Engineer: The target is the carbon storage regulator from Gammaproteobacteria: MGLILARRIDQEFVLFAAAGANPAQLAEQLKEGIRIRVHDIENGKAYVDISAPQDITILRSELIRSA

The starting design is a 90-residue minibinder: SNNELIKTIKVPLDEEIIENLIDIEALLSKEDGKLYLSAQFAYEIDGVLQSPNYVILFEVDDKDDYDSLKDGSDVPFYVEDDTVYFLIYA

Structure prediction before any mutation:
């Protein structure tokens, strides 16, 4: 079981390299892939199960605050 | 319904993370007879946004408590002494 996020239509989550990630280590981690699985769909929400390496940051898009 | 506190899950964080927290989200999930806490922490240090995630398997002693817990529900929390306390009510 990975991280569960709830998303409605048009909502996003973003995957990006974690701060300070070593590029060679990240490439090695990605050999196993990032798994994204629909855990459940209920009441207009998709509950998404995300299994990613530790050097991949998973973030709900509404938390990205740009100046 | 009981709506009693049945478990507290503690996640200690560095002081620098606590001081720069933007948001905490936690969802309860159920799969294959197991319970999980999916917790996401967002913080920003030196203009760099970070979001460590925790997936914590836990158990409850009472099957009635397990059955009353709702998959996908929000998990309330509070922060004290650089520790986030996630509260499981059943």

Where do they meet?

Analyst: The binder's strands 2 to 4 lie against the target's N-terminal stretch, M1 to L5, and its later segment from I58 to I64. Off to one side, the binder also reaches the target's R37 and H39. Every structure and outcome here is a computed prediction, and none comes from an assay.

Engineer: What happens with D23W+S38V+Q40D?

Analyst: It underperforms the starting design in silico by a wide margin, with no reliable pose. In the parent, D23 forms a salt bridge with the target's R60, while S38 and Q40 hydrogen-bond to the target backbone at I4 and I58. Tryptophan cannot keep that bridge, and neither valine nor aspartate has a side-chain hydrogen-bond donor. Any of these could matter.

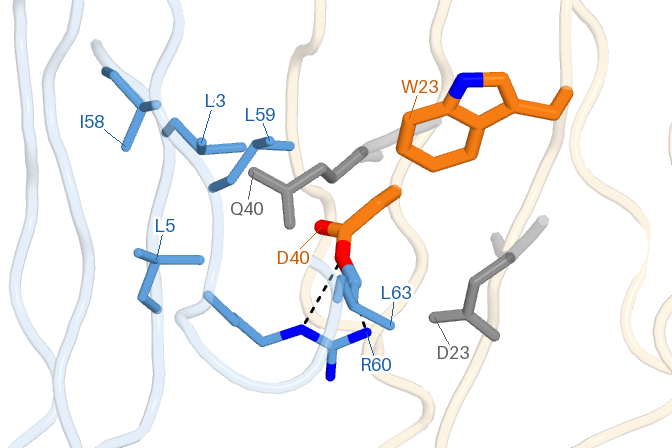
Q40D and D23W near the target's I58, R60 and L63, with old side chains gray, new ones orange and target residues blue. Here and below, any dashes link polar atoms that lie close in one sampled model; only those that persist from model to model count as bonds in the text.

Engineer: And E16K+Q40N+P52A?

Analyst: This mutant is much more likely to bind, by the model, and becomes the parent. On strand 3, N40 keeps the hydrogen bond to the target's I58 backbone, gives up the one to R60 and now rests against L3. The shorter amide may fit better. Binder positions 16 and 52 make no lasting target contact before or after, but could affect the fold, so the credit cannot be assigned.

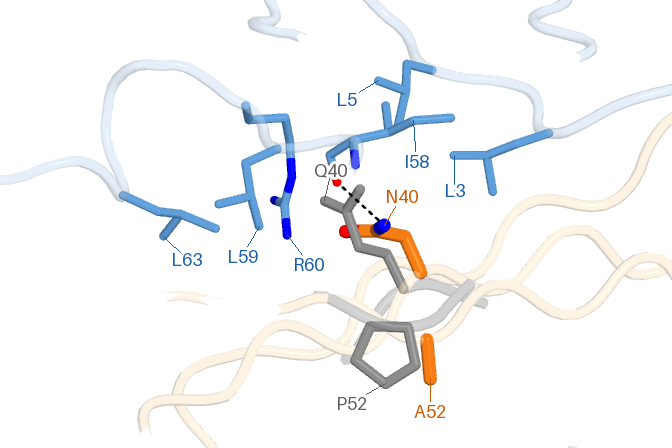
Q40N and P52A, with the target's L3, I58 and R60.

Engineer: How does L27V+L49I+V55R fare?

Analyst: It heavily underperforms in silico, and its placement is uncertain. All three sites are hydrophobic contacts in the parent: L27 with the target's I4 and L5, L49 with L59 and I64, and V55 with M1 and G2. Reshaping the leucines or introducing a long, charged arginine could disturb that packing.

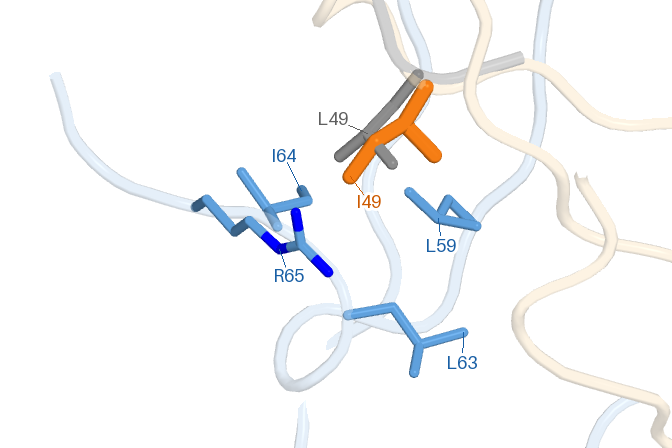
L49I beside the target's L59, L63 and I64.

Engineer: What about L27V alone?

Analyst: By the model, it is far less likely to bind. The smaller valine on strand 2 keeps the target's I4 and picks up Y47, but loses L5. The binder's E25 and N40 now touch L5, and E25 bonds to the A6 backbone, yet these additions do not make up the loss. Leucine's fit across I4 and L5 seems to matter.

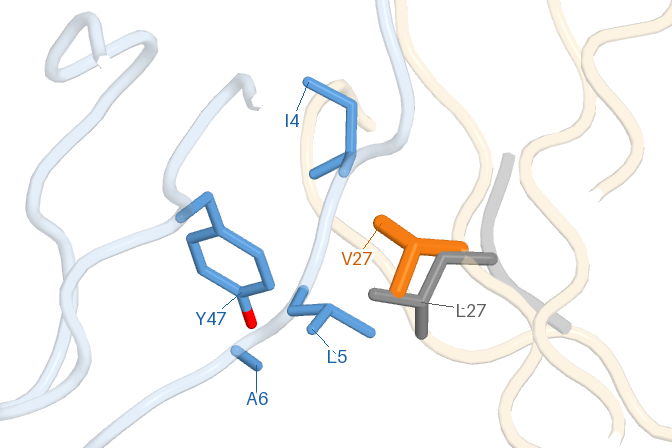
L27V among the target's I4, L5 and Y47.

Engineer: What does E31K+S38Q+S51D do?

Analyst: It greatly underperforms the parent in silico, leaving no dependable binding mode. The binder's E31 pairs with the target's R37, so lysine would replace attraction with repulsion, although the target's D49 is also close. The parent's S38 and S51 bond to the target backbone at I4 and I58, and a longer amide or a carboxylate may not manage that. The effects cannot be separated.

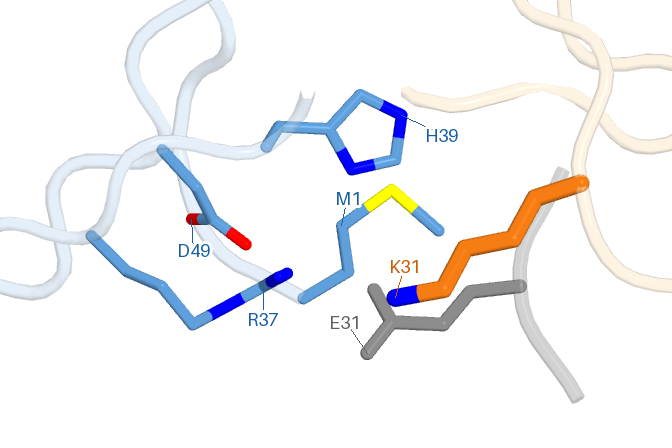
E31K near the target's M1, R37, H39 and D49.

Engineer: And L27F+A39L+S51H?

Analyst: The model makes it much less likely to bind and cannot place it with confidence. Every change adds bulk: at L27 against the target's I4 and L5, at A39, which only grazes L3, and at S51, where the hydroxyl bonds to the I58 backbone. Crowding is a plausible cause.

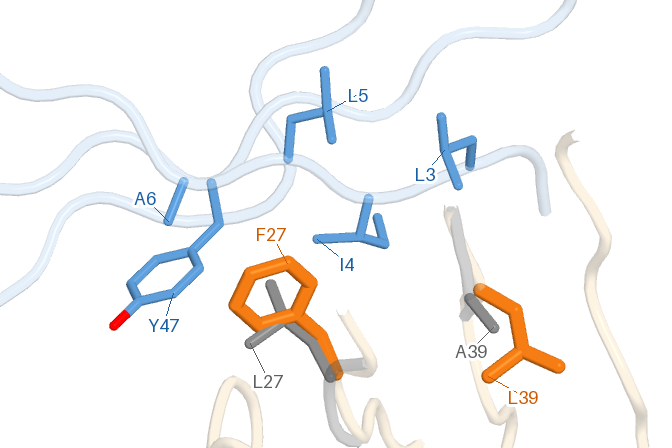
L27F and A39L near the target's L3, I4 and L5, with the mutant overlaid on the parent's pose.

Engineer: What comes of S29D?

Analyst: It underperforms sharply in silico, and no convincing pose emerges. The parent's S29, on strand 2, only brushes the target's M1, I4 and H39. Such light contact does little to explain the drop, but a larger, charged group may be costly to bury beside methionine and isoleucine.

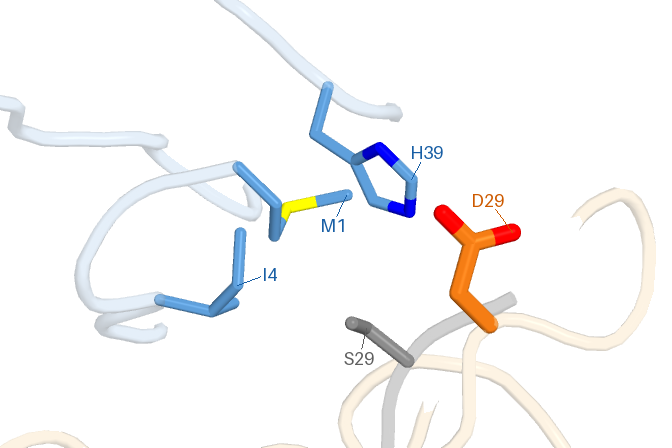
S29D near the target's M1, I4 and H39, with the mutant overlaid on the parent's pose.

Engineer: How about L49D+S51T+K70L?

Analyst: This one is far less likely to bind, by the model, and has no settled position on the target. Aspartate puts a charge where the binder's L49 covers the target's hydrophobic L59 and I64. Threonine keeps the hydroxyl of S51 but adds a methyl, and the binder's K70 has only a glancing contact with the target's E42 to lose. The aspartate is a natural suspect, though it is not isolated.

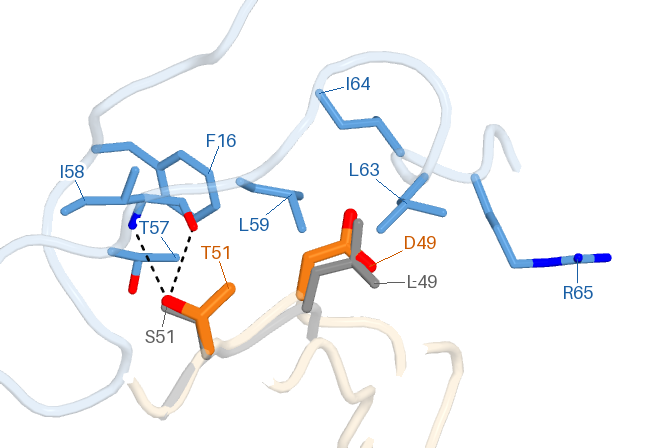
L49D and S51T alongside the target's I58, L59 and I64.

Engineer: What does L27M give?

Analyst: It underperforms in silico, though less severely than the valine mutant. Methionine lies against the target's A6 and Y47 instead of I4 and L5. Both replacements are hydrophobic and both lose L5, which suggests that this site selects for shape as well.

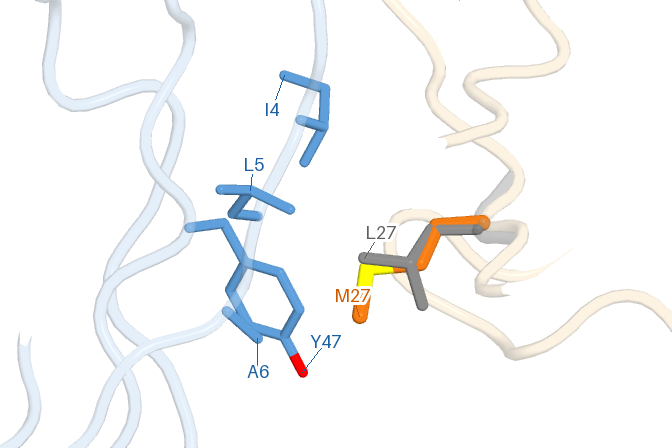
L27M with the target's I4, L5, A6 and Y47.

Engineer: And D23Y+I24Q+S38W?

Analyst: In silico it underperforms by a long way, without a trustworthy pose. Tyrosine removes the charge that pairs D23 with the target's R60, which the binder's I24 hardly touches. Tryptophan puts a large ring where little S38 nestles against the target's I4 and bonds to its backbone. A lost bridge, crowding or both could be responsible.

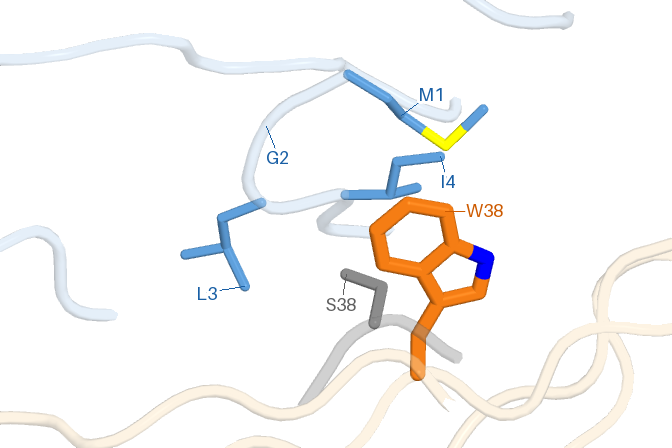
S38W next to the target's M1 to I4.

Engineer: What about E25D?

Analyst: The mutant outperforms the parent in silico and takes its place. On strand 2, E25 both lies against the target's R60 and forms a salt bridge with it. The shorter D25 keeps the contact but loses the bridge, so the contacts do not explain the gain. Perhaps the binder's D23 already satisfies that arginine, and a compact neighbour fits more easily.

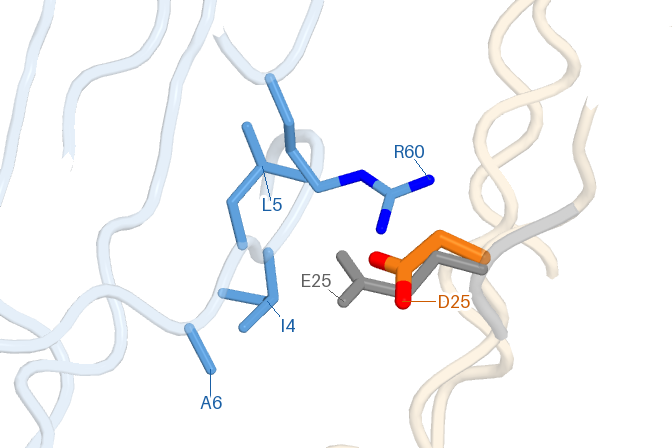
E25D near the target's L5 and R60.

Engineer: Does D61K make a difference?

Analyst: It performs about level with the parent in silico and is not kept. This binder loop position has no persistent target contact with either side chain, which probably explains why reversing its charge matters so little.

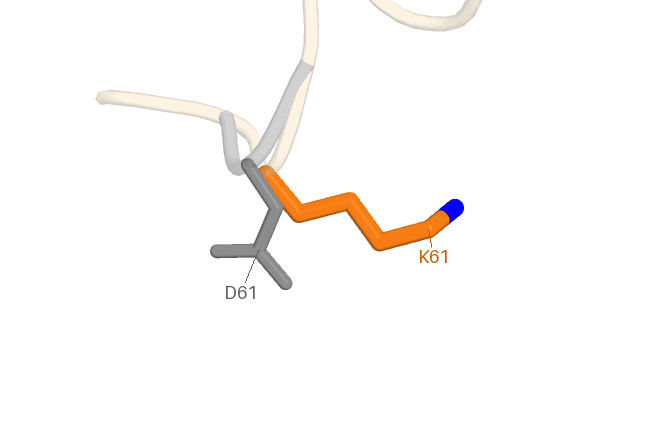
D61K, with no target residue near enough to be drawn.

Engineer: How does D25H+Y36F+N53F do?

Analyst: By the model, binding is much less likely, and the pose is unresolved. Histidine removes the negative charge beside the target's R60. The binder's Y36, against the target's M1, loses its hydroxyl, and N53, against L3, becomes a bulky ring. Phenylalanine might seem to suit those hydrophobic partners, but its effects cannot be told apart from the histidine's.

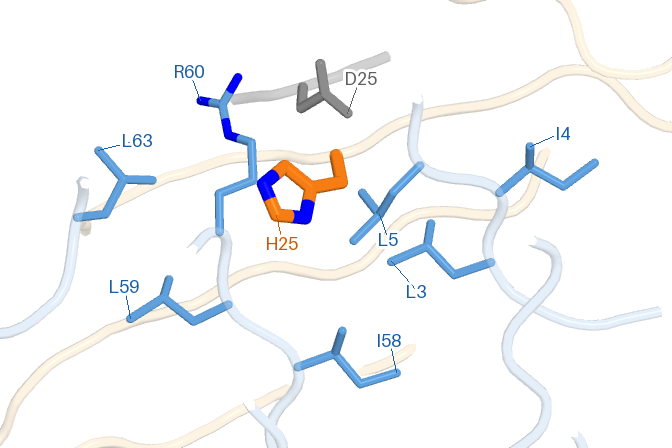
D25H with the target's L5, R60 and L63.

Engineer: And L49R?

Analyst: It is less likely to bind than the parent, by the model. On strand 4, arginine leaves the target's L59 and I64 to lie against L63 and R65, bonding to the L63 backbone. The binder's E44 gains a salt bridge with R65, but the new arginine also sits near that positive charge. The added polar contacts apparently do not repay the repulsion and lost hydrophobic cover.

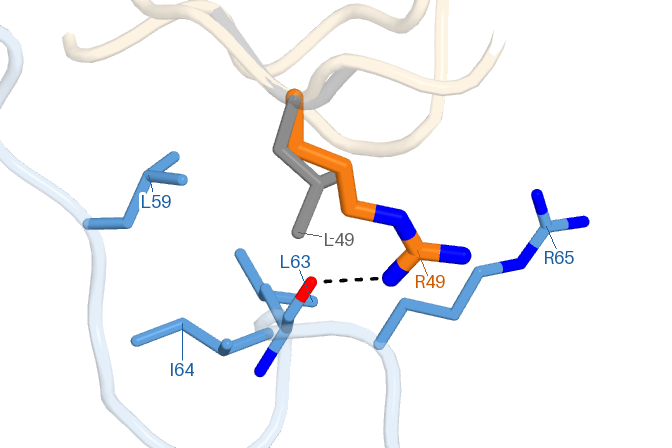
L49R among the target's L59, L63, I64 and R65.

Engineer: What happens with S29G+E31D+V79I?

Analyst: It is about as likely to bind as the parent, by the model, so the parent stays. D31 preserves the salt bridge with the target's R37 and the contacts with M1 and H39, and no longer sits close to the target's D49. G29 drops the serine's faint contacts, binder position 79 stays clear of the target, and the binder's K30 gains a backbone hydrogen bond to H39. Position 29 seems to tolerate shrinking, at least in this combination.

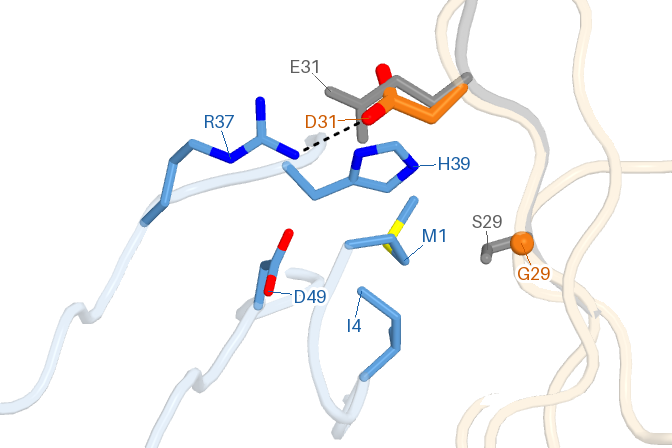
E31D and S29G near the target's M1, I4, R37 and H39.

Engineer: How about L49F?

Analyst: In silico it roughly matches the parent and is not carried forward. Phenylalanine keeps the target's L59 and I64 covered and extends to R65, while the binder's S51 gains contact with L59. Taken with the arginine mutant, this suggests that covering L59 and I64 counts for more than adding contacts beyond them.

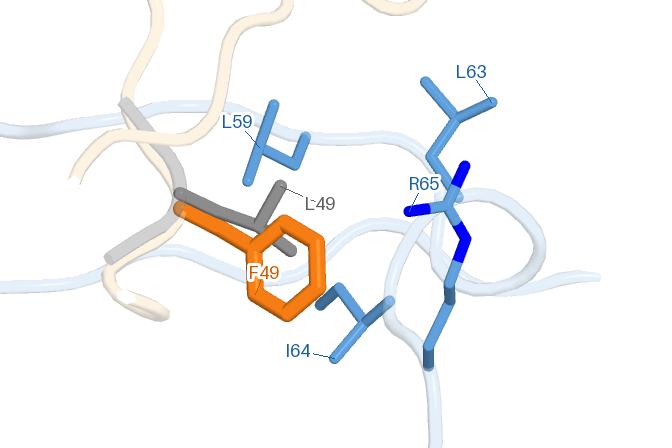
L49F against the target's L59, I64 and R65.

Engineer: And K30T?

Analyst: It underperforms the parent substantially in silico. K30, on strand 2, only skims the target's H39, and threonine makes no stable contact. However, the binder shifts on the target, and its E31 and D71 both stop packing against H39. The lysine may support that arrangement indirectly, since its own contact seems too slight to account for the loss.

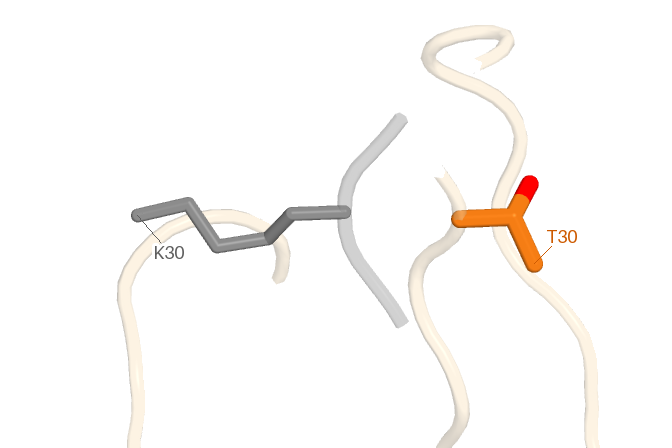
K30T, with the parent overlaid on the mutant's pose and no target residue near enough to be drawn.

Engineer: Which design comes out best overall?

Analyst: The one carrying E16K+E25D+Q40N+P52A. By the model it is far more likely to bind than the starting design, and its predicted interface is confident.

Its sequence is: SNNELIKTIKVPLDEKIIENLIDIDALLSKEDGKLYLSANFAYEIDGVLQSANYVILFEVDDKDDYDSLKDGSDVPFYVEDDTVYFLIYA

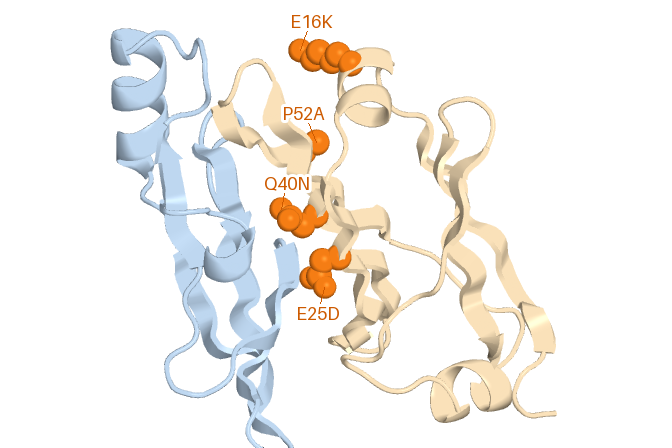
The final complex, with the target pale blue, the binder pale orange and side chains that differ from the start as orange spheres.

Engineer: So what does this target want from a binder?

Analyst: The predictions favor well-fitted hydrophobic side chains at two sites. Binder position 27 does best with leucine, which in the final design spans the target's I4, L5 and Y47. Position 49 takes leucine or phenylalanine over the target's L59 and I64. The binder's Y36, N53 and V55 complete the cover of the target's M1 to L3.

They also favor compact polar residues, S38, N40 and S51, bonding to the target backbone at I4 and I58, and acids facing the target's arginines: D23 and D25 at R60, and glutamate or aspartate at binder position 31 for R37. Apart from D25, that evidence comes from combined changes. At the edge, the binder's K70 pairs with the target's E42, and D71 bonds to H39.

The predictions argue against a charge at binder position 49, aspartate at 29, threonine in place of K30, and valine or methionine at 27. More tentatively, they disfavor added bulk at 38 and 51. Extra contacts alone are a poor guide, since the mutants that gain them while giving up the original hydrophobic fit are predicted to fare worse.